The target was a bacterioferritin, an iron-storage protein, from Candidatus Deferrimicrobium sp.: MKGNEKLLGTLNSLLSDELTAISQYMVHSEMCANWGYEKLHKDFEKRAVDEMKHAGKLIGRILFLEGTPIVNKLGRMSIGADASKQLAGDHALEMGAIQAYNQAIKLAGEVNDFATREMLEHILQEEDAHIDRIEALQDQIGHMTLPLFLTIQVG

The starting design was a 65-residue minibinder: DEDEKLLRAITKLTRAYLRFRRGGISRDEAERIIDEIERKADSFGEEKARVLRALAEAIREEVSQ

A model of the two together, with the target as the first chain:
């Protein structure tokens, strides 16, 4: 099925964002594992796995619409030197993703591609859950300080 | 199972990148590890294979700079 060109460009932009998020979240996950913060390691890893699934769905939809997945244009990673900075950088990625997904959902509706719109809406709900989790961890750091927060992140 | 294999492959890519950034392996060594991991993409379904290849290429580009 041949897709709308503007929508395909938007799906590829989302794919680029997803691949960037996978990379950043995996780097943060492995940095935490190296420091021995196993709970943070698993938290970042789970989020990265979710983004891998999103990238797969985007690729599958682009191919169905007879587009070409563009996988060589990643955004710049923002790697935090400590867990507080890592969460802040990841929060910024998720806020950008929510904005981009909302715009893509609107475009999908405008071009009468409701199957794409539904897929994007499901992904957006997962991004909302990511933001909620990141903000909860940031709140914990604010309440108890970073050093104390880290003591409960040891496996 | 295939999800777990993909996660393990991406973890290995990430560890190679971190080792390179910390000076623990050379650029040539990092690129060889990346190529070995990327070759495993052939064992996945198309969507997962494209994700793995995309991440391998992204990491290779970071290492090459």
């Amino acid at each position: 099925m041949k897709g709308n060109e503007k929508l395909l460009g938007t799906l590829n932009s989302l794919l680029s964002d997803e691949l960037t998020a996978i990379s950043q979240y995996m780097v943060h996950s492995e940095m935490c594992a190296n420091w021995g913060y196993e709970k943070l390691h698993k938290d970042f890893e789970k989020r990265a796995v979710d983004e891998m699934k999103h990238a797969g769905k985007l690729i599958g939809r682009i191919l169905f619409l007879e587009g070409t997945p563009i996988v060589n244009k990643l955004g710049r990673m923002s790697i935090g030197a400590d867990a507080s900075k890592q969460l802040a950088g990841d929060h910024a990625l998720e806020m950008g993703a929510i904005q981009a997904y909302n715009q893509a959902i609107k475009l999908a509706g405008e071009v009468n591609d409701f199957a794409t719109r539904e897929m994007l809406e499901h992904i957006l709900q997962e991004e909302d859950a990511h933001i909620d989790r990141i903000e909860a961890l940031q709140d914990q750091i604010g309440h108890m300080t970073l050093p104390l927060f880290l003591t409960i992140q040891v496996g | 199972d295939e999800d777990e294999k993909l996660l393990r492959a991406i973890t290995k890519l990430t560890r190679a990148y971190l080792r390179f950034r910390r000076g623990g392996i050379s650029r040539d060594e990092a690129e060889r590890i990346i190529d070995e991991i990327e070759r495993k993409a052939d064992s996945f379904g198309e969507e997962k294979a494209r994700v793995l290849r995309a991440l391998a290429e992204a990491i290779r580009e970071e290492v090459s700079q």

The site was mostly helical. One stretch of the target ran from L19 through S23, M26 and V27 to E30 and N34, another ran from E45 to L63, and loops added P69, V71, L74 and M77. Much of this surface was hydrophobic, with acidic groups at E30 and E45. The binder met it with helices 1 and 3.

All the structures were computed, and every change in binding came from a model's judgment of the interface, with nothing measured. Each variant carried one swap and was compared with the reference, the best design up to that point.

## Variant 1: R22->W

We began in the binder's helix 1 with R22->W, which the calculation disfavored. The arginine had only grazed target N34, and the tryptophan merely brushed target I79. Meanwhile, binder E46 and E47 lost touch with target L63 and G60. The large ring seemed to find little to bury itself against at this edge.

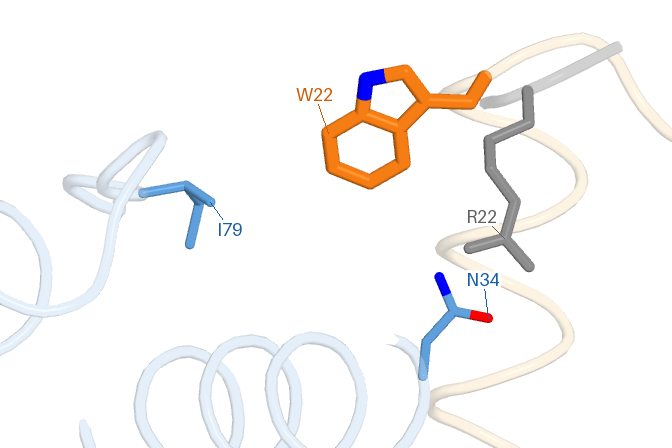
R22->W beside target N34 and I79, with the old side chain in gray, the new one in orange and target residues in blue. Only one of the repeated predictions is pictured each time, with dashes for its possible hydrogen bonds; a bond that most other predictions lack is treated as absent in the text.

## Variant 2: D3->A

D3->A, near the start of the binder, underperformed in silico. Neither residue held a steady contact with the target. Elsewhere, binder L18 traded target E30 and M31 for V27, and binder E46 left target L63. Nothing at the swapped position explained these changes.

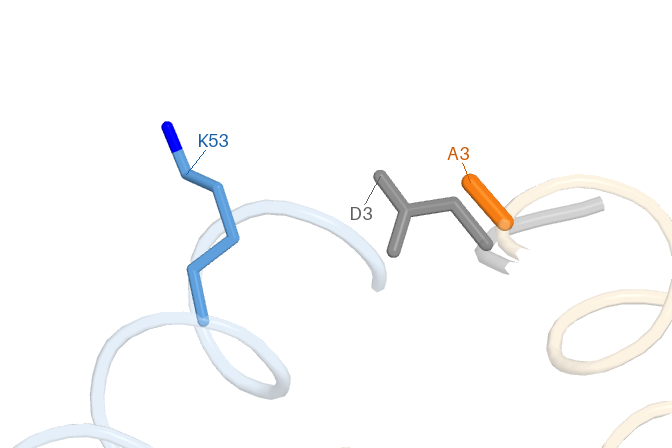
D3->A, shown with target K53.

## Variant 3: T14->F

With T14->F, in the middle of helix 1, the design was expected to be a weaker binder. Threonine had rested against target M26, V27 and E30, whereas phenylalanine lay against S23 and M26. Binder E57 picked up target N72, but binder L7, E46 and E47 lost target M26, L63 and G60, respectively. A purely nonpolar ring may have been a poor neighbor for the serine's hydroxyl.

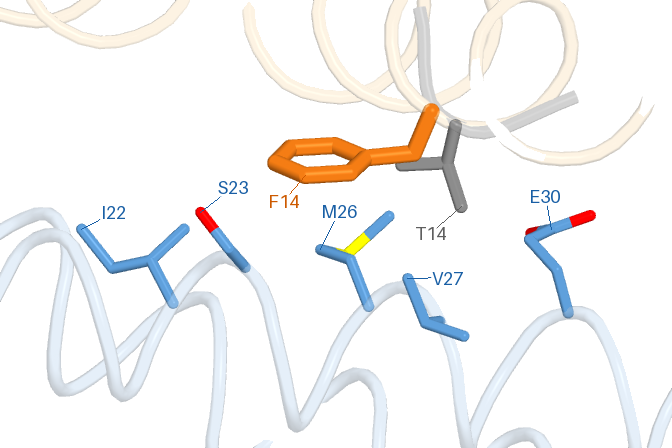
T14->F among target I22, S23, M26, V27 and E30.

## Variant 4: T11->R

One turn earlier in that helix, T11->R was predicted to be helpful. The short threonine had hardly reached target M26, E30 and E45. Arginine lay against E30 and formed salt bridges with both glutamates, so its length and positive charge probably suited this acidic patch. This variant became the reference.

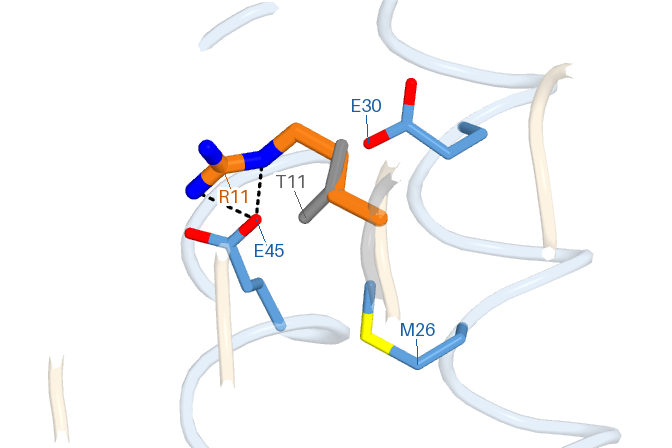
T11->R with target M26, E30 and E45.

## Variant 5: L7->I

L7->I, also in helix 1, was strongly disfavored by the calculation. Leucine had nestled against target M26, E45 and V49; isoleucine kept E45 and V49 but missed M26. Binder L18 also lost target M31. These side chains are isomers, which suggested that shape mattered here, since isoleucine branches closer to the backbone.

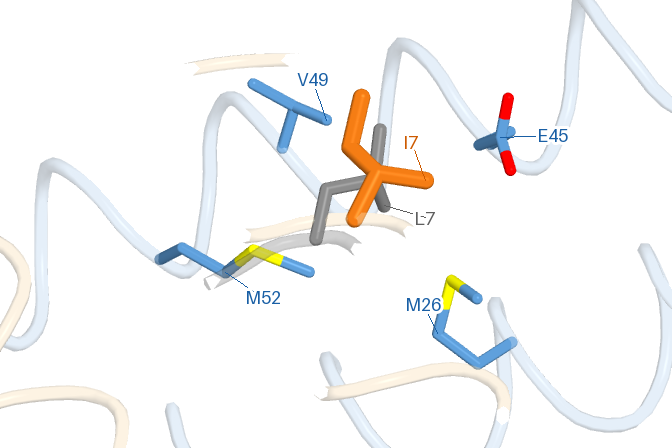
L7->I near target M26, E45, V49 and M52.

## Variant 6: I10->H

Next came I10->H in helix 1, and it was predicted to be harmful. Histidine kept the isoleucine's contacts with target M26 and M52 and added I22, while binder L6 gained target M52. However, binder E47 and L55 came away from target G56 and L19. Burying a polar ring among hydrophobic side chains plausibly cost more than the new contacts returned.

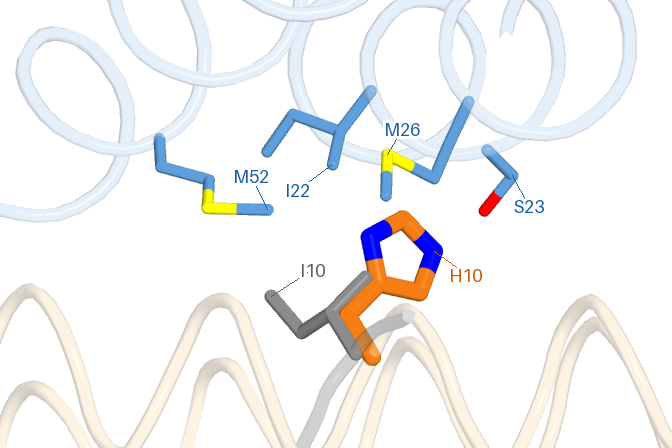
I10->H with target I22, S23, M26 and M52.

## Variant 7: V51->H

In helix 3, V51->H gave what was expected to be a much weaker binder. Valine had sat against target A55. With histidine, the model could not place the binder with confidence, so there were no reliable new contacts to read. The spot may have been too tight and too nonpolar for that ring.

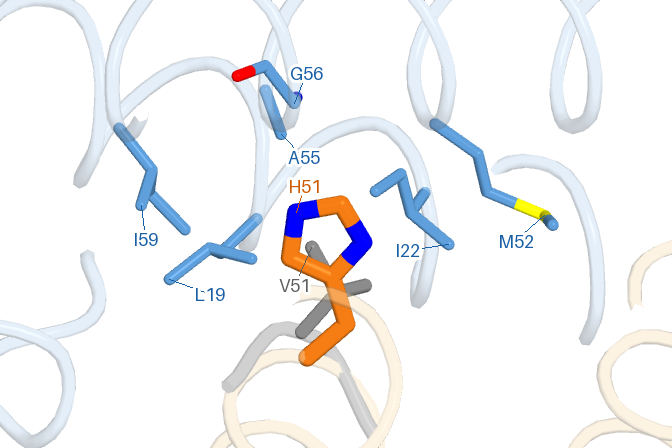
V51->H, drawn with target L19, I22, M52, A55, G56 and I59.

## Variant 8: R15->Y

Back in helix 1, R15->Y underperformed badly in silico. Arginine had both leaned on target E30 and formed a salt bridge with it. Tyrosine still touched that glutamate and hydrogen-bonded to it, but a neutral hydroxyl was apparently no substitute for the positive charge.

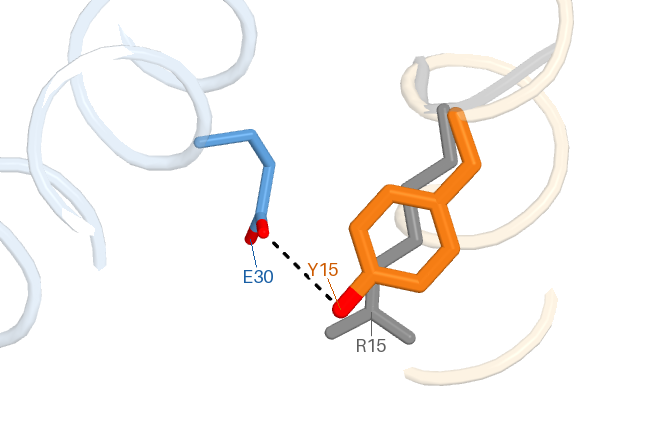
R15->Y next to target E30.

## Variant 9: R11->Y

R11->Y was predicted to be very harmful. The arginine's salt bridges to target E30 and E45 disappeared, and tyrosine found no lasting partner. The binder shifted its pose, with its I10 losing target M26 and its T14 losing M26 and E30. Since arginine had also beaten threonine here, the likely need was a charge that could reach the acidic patch.

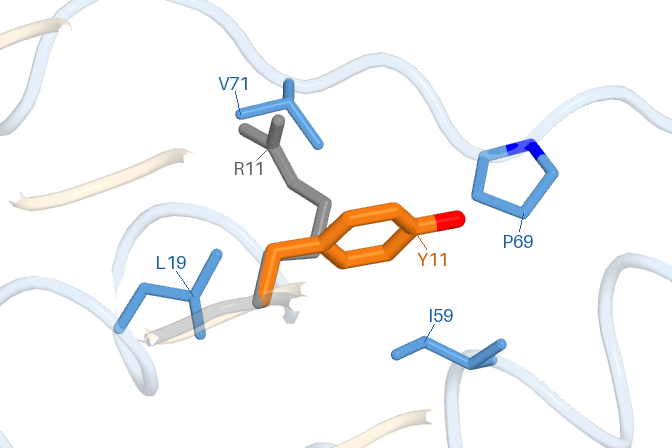
R11->Y, with the old binder laid onto the new pose and target L19, I59, P69 and V71 drawn.

## Variant 10: A54->V

The calculation disfavored A54->V, in helix 3. Both alanine and valine touched target L19 and V71, so the contacts did not explain the result. Valine may have crowded the spot, and it is generally less comfortable in a helix than alanine.

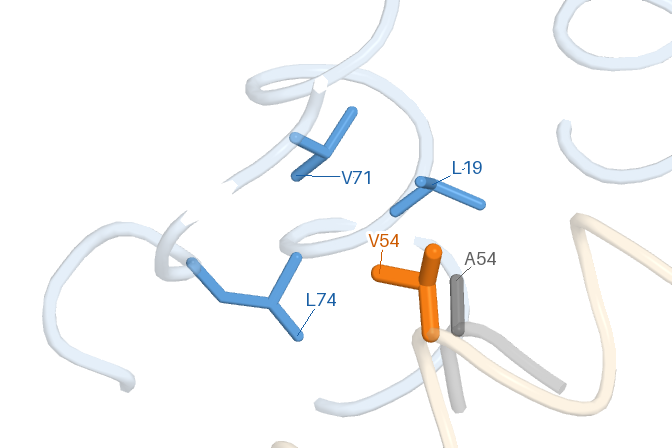
A54->V with target L19, V71 and L74.

## Variant 11: L7->H

For L7->H, the expectation was a far weaker binder. Histidine stayed against target E45 and V49 and added a hydrogen bond to E45, but, like isoleucine, it gave up the leucine's contact with M26. The new bond apparently could not make up for leucine's nonpolar fit.

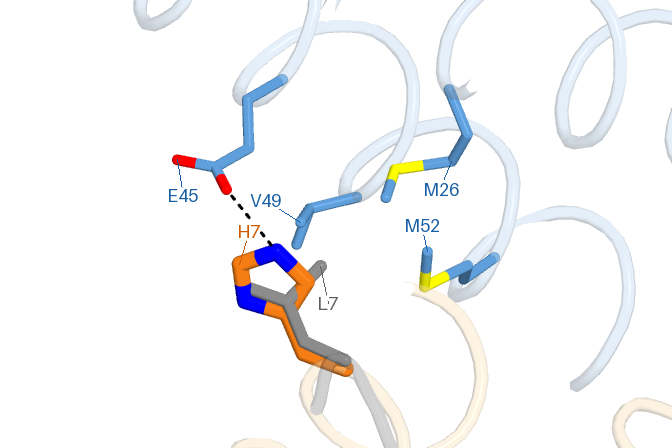
L7->H beside target M26, E45, V49 and M52.

## Variant 12: V51->Y

V51->Y underperformed by a wide margin in silico. Where valine had met target A55, tyrosine reached L19 and L74 and hydrogen-bonded to S23 and the backbone of L19. Binder R50 moved from target I59 to V71, and binder T14 and E47 lost target M26 and G56. Together with the histidine result, this suggested that a ring here disturbed the surrounding fit, even when it made bonds of its own.

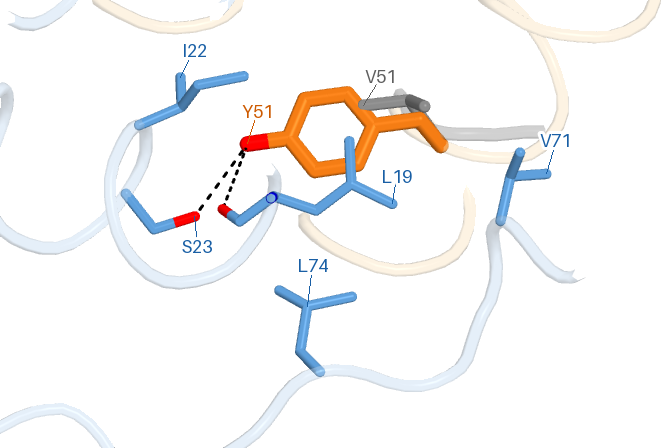
V51->Y, with the old binder laid onto the new pose, near target L19, I22, S23, V71 and L74.

## Variant 13: T14->Y

T14->Y was favored by the calculation. Tyrosine kept the threonine's contacts with target M26 and V27, left E30, and both touched and hydrogen-bonded to S23. The gain came even though binder L7 lost target M26 and binder R11 lost target E30, salt bridge included.

The hydroxyl may have given the serine a partner that phenylalanine could not. But phenylalanine had been tried before R11 was present, so the comparison did not isolate that group. The variant with R11 and Y14 became the reference.

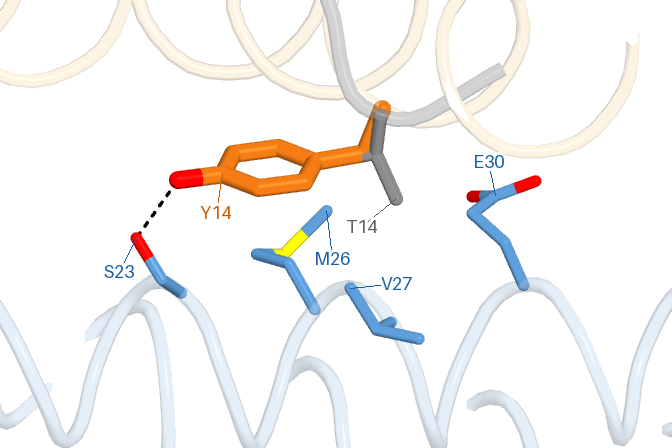
T14->Y with target S23, M26, V27 and E30.

## Variant 14: R50->M

With R50->M, in helix 3, the design was expected to be a stronger binder. Methionine lay against target I59 and P69, just as arginine had, while binder A58 lost target L74. The contacts alone did not account for the gain, but both partners were nonpolar and probably suited a flexible, uncharged side chain. M50 joined R11 and Y14 in the reference.

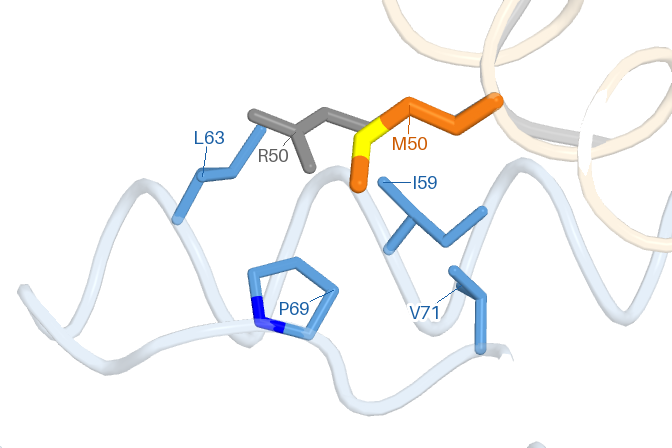
R50->M near target I59, L63, P69 and V71.

## Variant 15: L55->I

Further along helix 3, L55->I was predicted to be harmful. Either side chain touched target I22. Binder R11 gained target M26, while binder L18 lost target M31. The local contacts offered no clear cause, although isoleucine's branching may have fitted the helix less well.

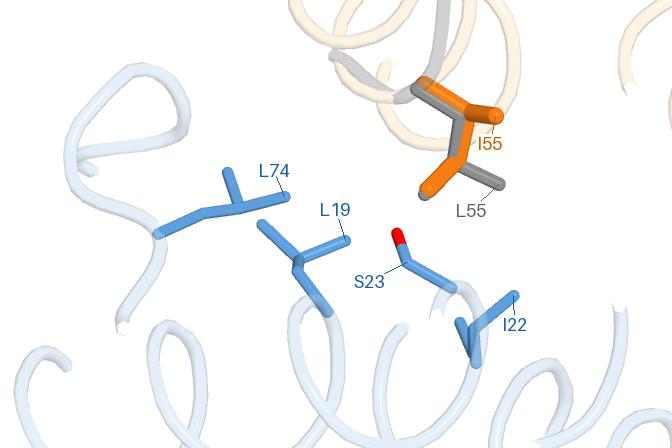
L55->I with target L19, I22, S23 and L74.

## Variant 16: D3->A

Tried on this newer reference, D3->A was predicted to be harmless, with about the same outcome as leaving it alone. Again, neither residue had a steady target contact. The earlier penalty may have depended on the rest of the design, or reflected variability in the prediction. The reference kept D3.

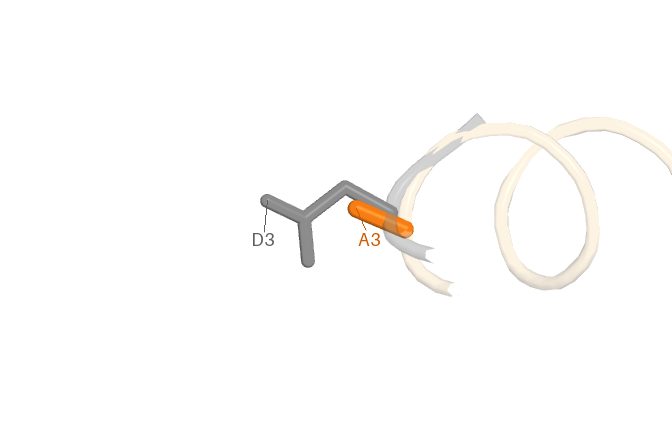
D3->A, with no target residue close enough to be drawn.

## What the target wanted

The best design carried T11->R, T14->Y and R50->M. It was expected to be a far stronger binder than the start, and its interface was modelled with confidence.

Its sequence was: DEDEKLLRAIRKLYRAYLRFRRGGISRDEAERIIDEIERKADSFGEEKAMVLRALAEAIREEVSQ

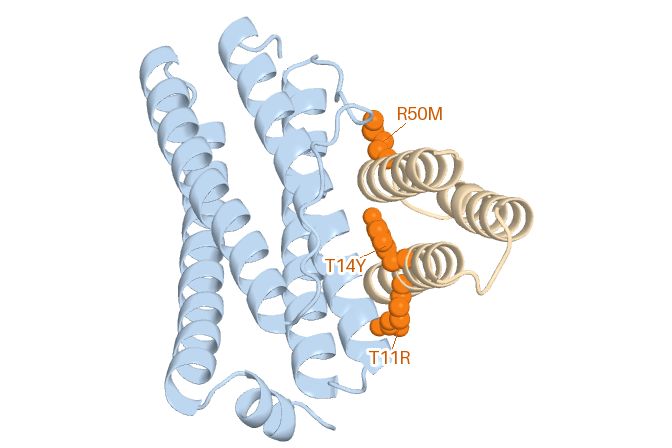
The whole final complex, with the target in pale blue, the binder in pale orange and the side chains that differ from the start as orange spheres.

On the binder's helix 1, the predictions favored long, positive side chains facing the target's glutamates: in the final design, R11 paired with target E45 and R15 with target E30. They favored tyrosine at binder position 14, covering target M26 and V27 and bonding to S23. Leucine was preferred at 7, against target E45 and V49, and isoleucine at 10, against target M26 and M52. Binder Y17 and L18 extended this face over target V27, E30 and M31, but were never swapped.

On helix 3, the predictions favored nonpolar side chains of the appropriate size: M50 against target I59 and P69, the small V51 against target A55, the smaller A54 against target L19 and V71, and L55 against target I22. Binder E46 and E47, also never swapped, lay along the target from G56 to L63.

The calculation disfavored tyrosine in place of either interface arginine in helix 1, histidine at binder positions 7 and 10, rings at 51, and beta-branched replacements at 7, 54 and 55. Swaps at the fringe, at 3 and 22, brought no predicted gain. An added hydrogen bond was not enough by itself when it came at the expense of a charge pair or a close nonpolar fit.